Q: How does a nanobody grip a run of β-strands where exposed backbone and aromatic rings lie among acidic side chains? That is the problem posed by this site on a bacterial cytoplasmic protein.

Target: MRPLRTFALGLLSTTLWLLVGEPTNAQDPVRLAPKNIKVVLENNRVRVYEVRIKPGEKIPMHSHPPHLTYSLSTARGKYSSPDGETAIGEAKPGEVFWSEAITHASENVGTTEIFALVVELKEPPKKKSK

Starting nanobody: QVQLQESGGGLVQAGGSLRLSCAASGHTFSWLQMGWFRQAPGKEREFVGAISTSGGSTSYADSVKDRFTISRDNAKNTVYLEMNNLKPEDTAVYYCAARYGDSSRYEKPEAYDYWGQGTQVTVSS

Backbone model:
Amino acid sequence: MRPLRTFALGLLSTTLWLLVGEPTNAQDPVRLAPKNIKVVLENNRVRVYEVRIKPGEKIPMHSHPPHLTYSLSTARGKYSSPDGETAIGEAKPGEVFWSEAITHASENVGTTEIFALVVELKEPPKKKSK
Amino acid sequence: QVQLQESGGGLVQAGGSLRLSCAASGHTFSWLQMGWFRQAPGKEREFVGAISTSGGSTSYADSVKDRFTISRDNAKNTVYLEMNNLKPEDTAVYYCAARYGDSSRYEKPEAYDYWGQGTQVTVSS
């Protein structure tokens, strides 16, 4: 009485796929790291916040829309992709960065606090060059 | 850990053309602003040009503007420097450099965290 077990395997595959928790589409850094992030301005076009990350602190995997960062400190960050690859990013006070939408984790691997102003762009109505 | 390797250097006559390539390791290439720098003997390393993470923005030193073109292929983890109308003063070791994110300090060598070993370009008159 073993042939009937084949149908259970098909159902298990379907059920297993549905039961595997897929990563969420986005993880909001303001919600994930409220002790590191202070929102200072928000309207229907931008969300602006200050970020402070002490040496050795980590921010777990989170997502940004396209954003600008204004560094207020000398800083050295280690950024990790969802598949575990990493890159180092250094910053000086007054340095400006642009980033496309990205999902990453962050760690302060420097000796000074990471301190920066982040300007996240909200999705406006799409504008084509005309 | 990102590793960079330049290729395509060599000897070329004045007025000639040369294309340099820089291959990067890993899966974070699309996070990287890429720069080209050069250093002649006895001189400081100087900025040649940079390209944004997406490839949507390029910048060039005045001395190479309109003669050099930077492009990137994120699917191949490669950035290119196409050099046209080469002059003897373009003789140098050319370095590929990378950093995380599109920085306003793209002209500064100290803003880049990853460097290739360099490739020699020699332009004979």

A: The nanobody's CDR1 sets Trp31 against the target's Tyr79, Ile102 and His104, while CDR3 pairs with the backbone of target Val96 and Trp98. Numbering is sequential along each chain, not by an antibody scheme. All structures and binding outcomes here come from computation, not measurement.

Q: Each candidate mutates the incumbent, the best nanobody so far. What does Tyr100→Arg + Tyr114→Phe do in CDR3?

A: It is predicted to impair binding severely. Tyr100 lies against target Tyr79 and Gly89 and hydrogen-bonds to His104, while Tyr114 bonds to the target's Ile88 backbone. The candidate has no reliable pose, so blame cannot be assigned.

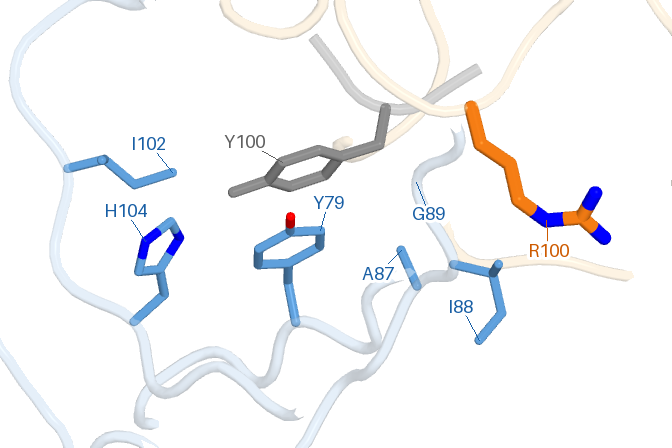
Tyr100→Arg near target Tyr79 and His104, with the old side chain gray, the new one orange and target residues blue. The close-ups each come from a single predicted structure, whose polar contacts are dashed; the text goes by what most predictions agree on, which may be fewer bonds.

Q: And Tyr114→Gln?

A: Predicted affinity is essentially unchanged. Gln114 gives up the bond to target Ile88, and the nanobody's Asp113 leaves target Glu90, so that tyrosine seems dispensable. The starting design stays.

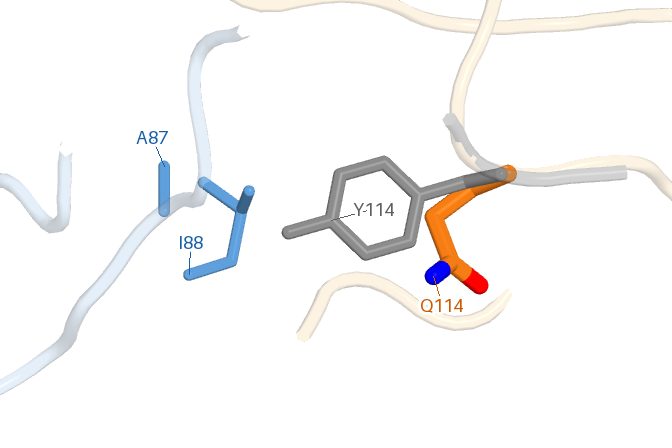
Tyr114→Gln beside target Ala87 and Ile88.

Q: What about Trp31→Lys + Tyr100→Leu?

A: Predicted affinity is far lower, and no dependable pose emerges. Both rings covering target Tyr79 go at once, plausibly stripping away too much packing surface.

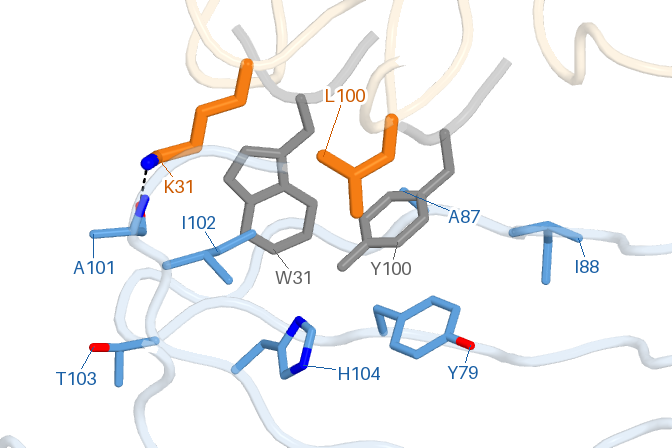
Trp31→Lys + Tyr100→Leu near target Tyr79, Ile102 and His104.

Q: How does Ser103→Gly fare in CDR3?

A: It is predicted to improve binding and becomes the incumbent. Serine hydrogen-bonds to target Glu95 and rests on Phe97; glycine only grazes them, but the nanobody's Arg105 gains a backbone hydrogen bond to Glu95. Glycine may let the loop settle against the strand.

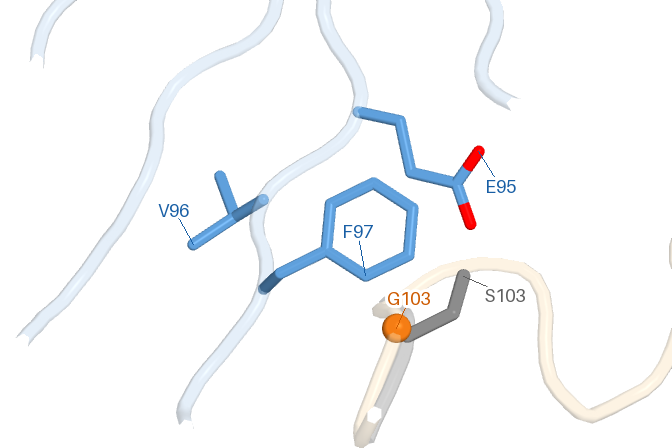
Ser103→Gly beside target Glu95, Val96 and Phe97.

Q: What happens with Asp113→Asn + Tyr114→Lys?

A: Predicted affinity is higher, and both mutations carry forward. Asp113 sits close to another negative charge, target Glu90. Neutral Asn113 instead bonds to the target's Ile88 backbone, as Tyr114 did, while Lys114 finds no lasting partner. Reduced repulsion is a likely reason, though neither mutation is isolated.

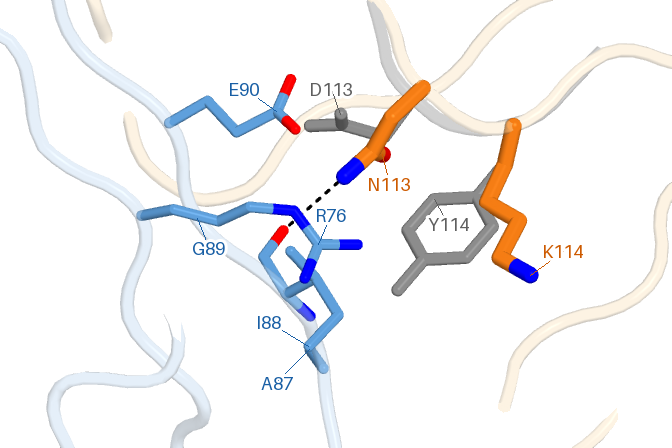
Asp113→Asn + Tyr114→Lys near target Ile88 and Glu90.

Q: Tyr100→Phe + Gly103→Leu?

A: The pair is predicted to impair binding. Phe100 adds contact with target Phe97 and Ile102 but lacks the hydroxyl that bonds to His104. Leu103 presses on target Glu95 and Phe97, and the nanobody's Arg99 loses its salt bridge to Glu95. The added packing apparently fails to compensate.

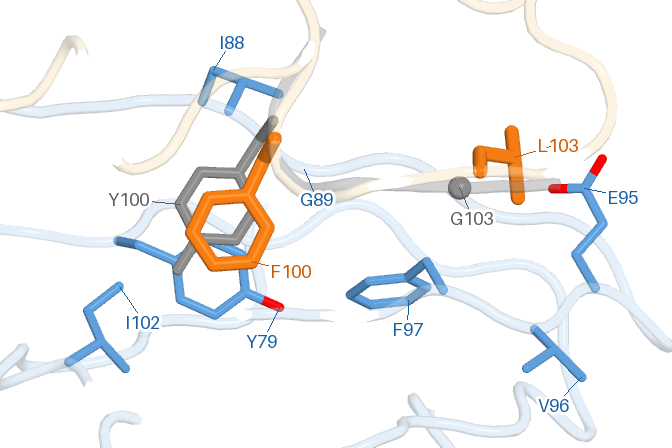
Tyr100→Phe + Gly103→Leu near target Tyr79, Glu95 and Phe97.

Q: Take Asp102→Ile + Gly103→Ile, neighbors in CDR3.

A: Predicted affinity is much lower, with no trustworthy pose. Asp102 pairs backbones with target Trp98, and two branched side chains in a row may distort that stretch.

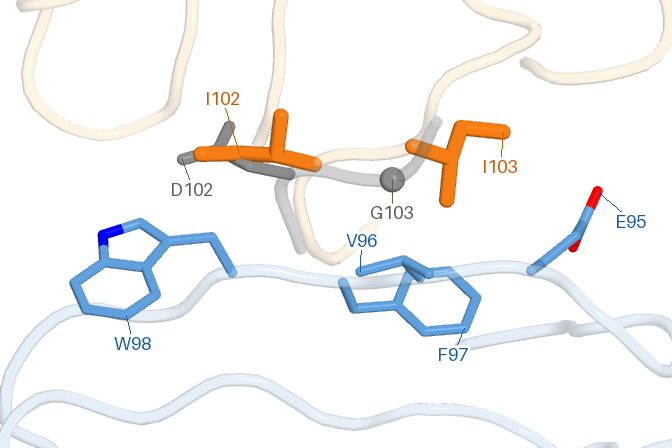
Asp102→Ile + Gly103→Ile beside target Glu95, Phe97 and Trp98.

Q: What does Gly101→Tyr do in the same loop?

A: It is predicted to impair binding heavily. Glycine just brushes target Phe97, and the tyrosine candidate cannot be placed with confidence. A rigid ring may not fit there.

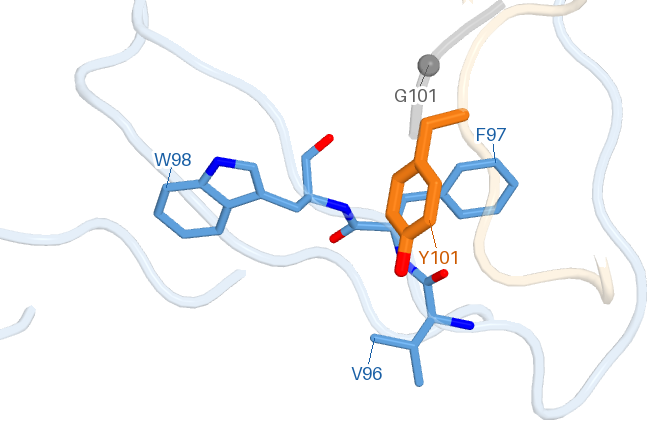
Gly101→Tyr laid onto the earlier design's pose, near target Val96, Phe97 and Trp98.

Q: And Arg105→Gln, further along CDR3?

A: Predicted affinity holds about level, so the incumbent stays. Glutamine loses contact with target Lys92 but keeps the backbone bond to Glu95, while CDR1 trades some contacts for others. The positive charge appears optional.

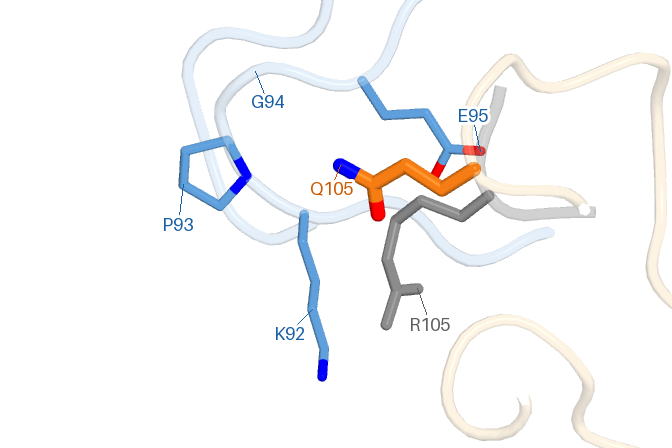
Arg105→Gln near target Lys92 and Glu95.

Q: How about Asp102→Gln?

A: That mutation is predicted to impair binding. Glutamine keeps both the backbone bond and the packing with target Trp98, but the nanobody's Ser104 stops resting on target Val96, suggesting a small shift in the loop.

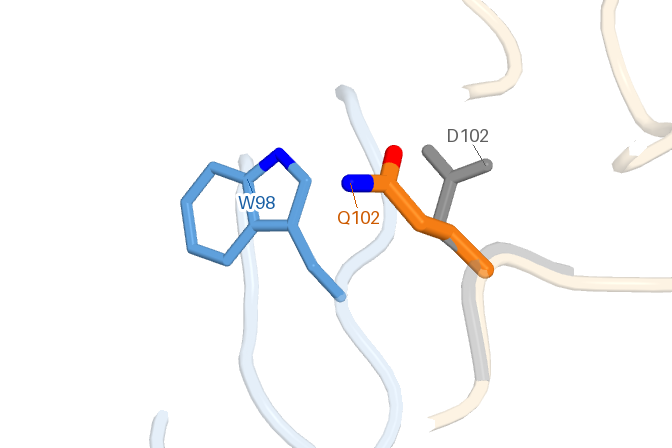
Asp102→Gln beside target Trp98.

Q: What comes of Trp31→Ser + Asp102→Ser?

A: Predicted affinity is lower. Ser31 cannot span the target patch that tryptophan covers, and CDR1's His27 and Thr28 lose contacts with target Asp83 and Glu85. Ser102 retains the backbone bond to target Trp98 without the packing. Either mutation could contribute.

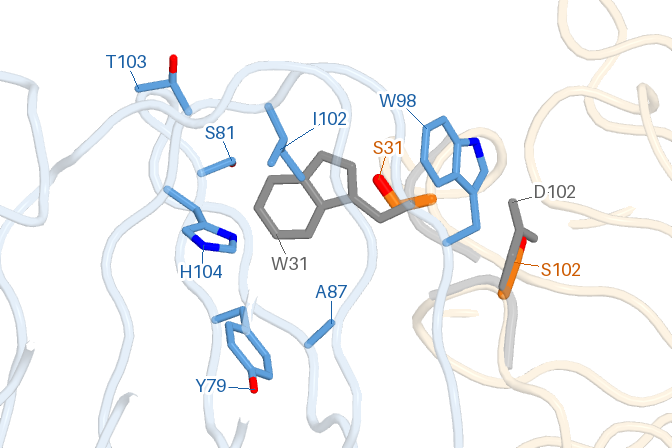
Trp31→Ser + Asp102→Ser near target Tyr79, Trp98 and His104.

Q: Asp102→Glu + Ser104→Arg?

A: Together they are predicted to impair binding. Glu102 preserves the contacts with target Trp98. Ser104 holds the target's Val96 backbone through both its main chain and its hydroxyl, whereas arginine hardly reaches Val96. The nanobody's Arg99 and Arg105 also lose hydrogen bonds, so the strand pairing probably loosens.

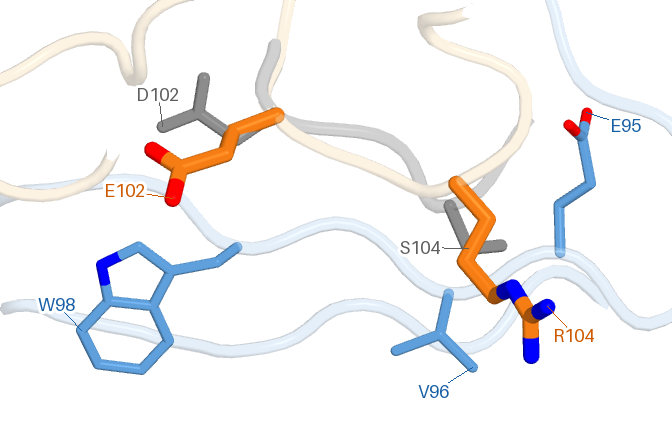
Asp102→Glu + Ser104→Arg beside target Glu95, Val96 and Trp98.

Q: What does Tyr100→Pro do?

A: It makes little difference to predicted affinity and is not kept. Proline forfeits the bond to target His104 but still meets Tyr79 and Gly89, adding Ala87 and Ile88. The nanobody's Thr28 also gains a hydrogen bond to target Glu85. These gains may offset the loss.

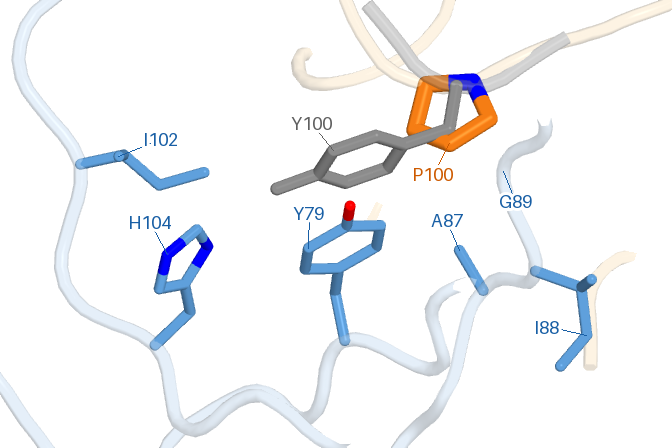
Tyr100→Pro near target Tyr79, Ala87, Ile88 and Gly89.

Q: And Gly103→Val?

A: Predicted affinity is lower. Valine leans on target Glu95 and Phe97, while the nanobody's Ser104 loses its hydrogen bonds to target Val96. Bulk here seems to pry the backbones apart.

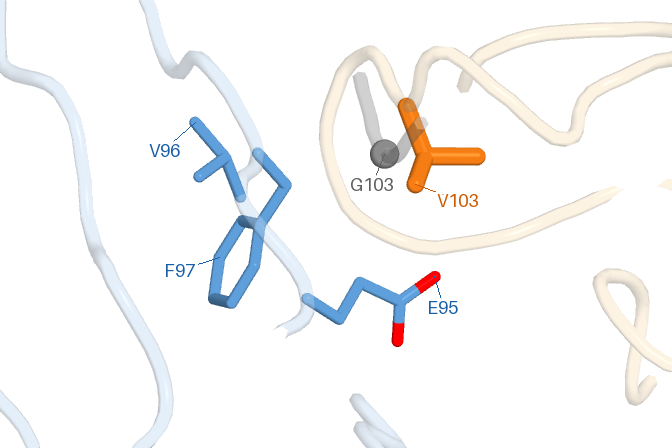
Gly103→Val beside target Glu95, Val96 and Phe97.

Q: How does Asp102→Leu compare?

A: Leucine is predicted to impair binding. It bonds to and lies against target Trp98 just as aspartate does, so the contacts leave this unexplained.

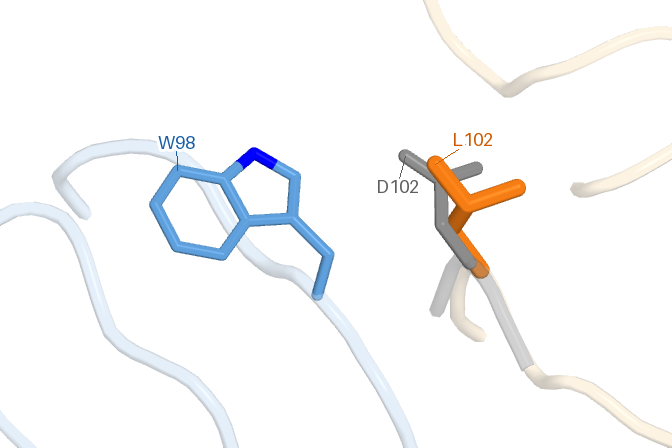
Asp102→Leu beside target Trp98.

Q: What about Asp102→Phe?

A: Here too predicted affinity is lower, despite the same contacts with target Trp98. Aspartate's short, charged side chain may support the loop's shape, but that is conjecture.

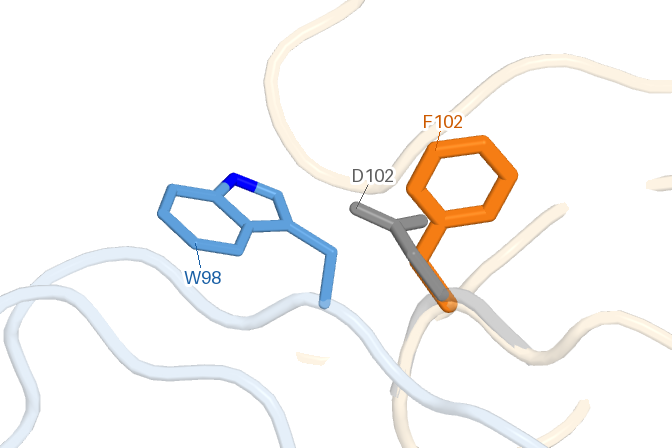
Asp102→Phe beside target Trp98.

Q: What happens with Gly101→Arg?

A: It is predicted to improve binding and becomes the incumbent. Arginine lies along target Phe97 and Ser99, where glycine offers almost nothing. The nanobody's Thr28 gains a hydrogen bond to target Glu85, though its Arg99 lets go of target Glu90 and Phe97. A flexible chain may fit where tyrosine's ring does not, and positive charge may suit this acidic site.

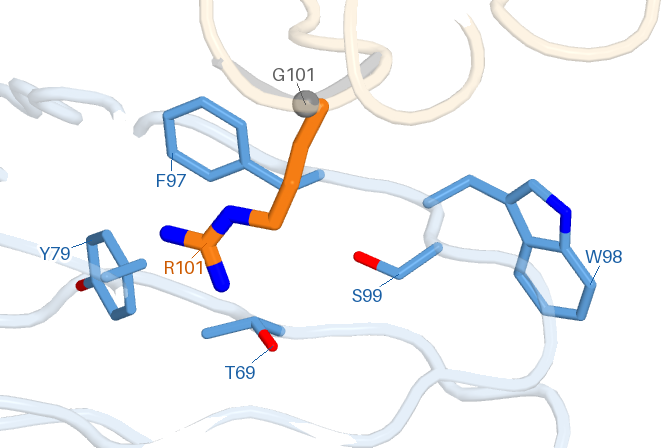
Gly101→Arg near target Phe97, Trp98 and Ser99.

Q: Which design is best overall?

A: The one carrying Gly101→Arg + Ser103→Gly + Asp113→Asn + Tyr114→Lys. Its predicted affinity is far higher than the starting nanobody's, and its interface is modelled with confidence.

Final nanobody: QVQLQESGGGLVQAGGSLRLSCAASGHTFSWLQMGWFRQAPGKEREFVGAISTSGGSTSYADSVKDRFTISRDNAKNTVYLEMNNLKPEDTAVYYCAARYRDGSRYEKPEAYNKWGQGTQVTVSS

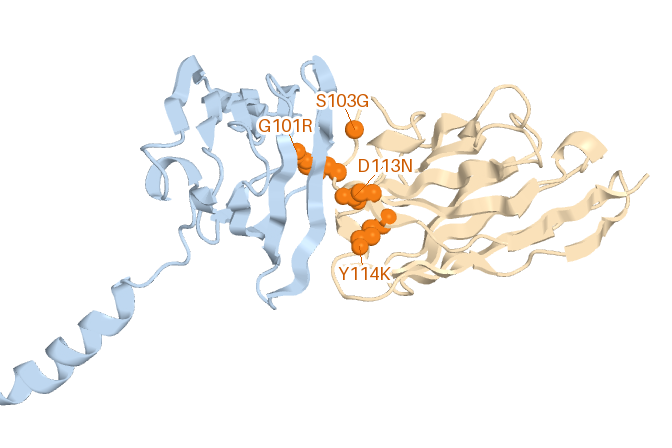
The final complex, with the target pale blue, the nanobody pale orange and side chains that differ from the start as orange spheres.

Q: So what does this target want from a binder?

A: The predictions favor a CDR3 that pairs closely with the backbone of target Val96 and Trp98: aspartate at nanobody position 102, glycine at 103 and serine at 104. Beside them, arginine at 101 covers target Phe97.

The target's Tyr79 patch is covered by nanobody Trp31, only ever replaced alongside other mutations, and by tyrosine or proline at 100. His27 and Thr28 of CDR1 engage target Asp83 and Glu85. The nanobody's Arg99 and Arg105 form salt bridges with target Glu95, although glutamine serves about as well at 105. Near target Glu90, the predictions favor Asn113 with Lys114 over the original acidic pairing.

They disfavor tyrosine at nanobody position 101, bulk at 103, replacing Asp102, and removing both rings from the Tyr79 patch. Added packing does not appear to pay when it costs the backbone pairing.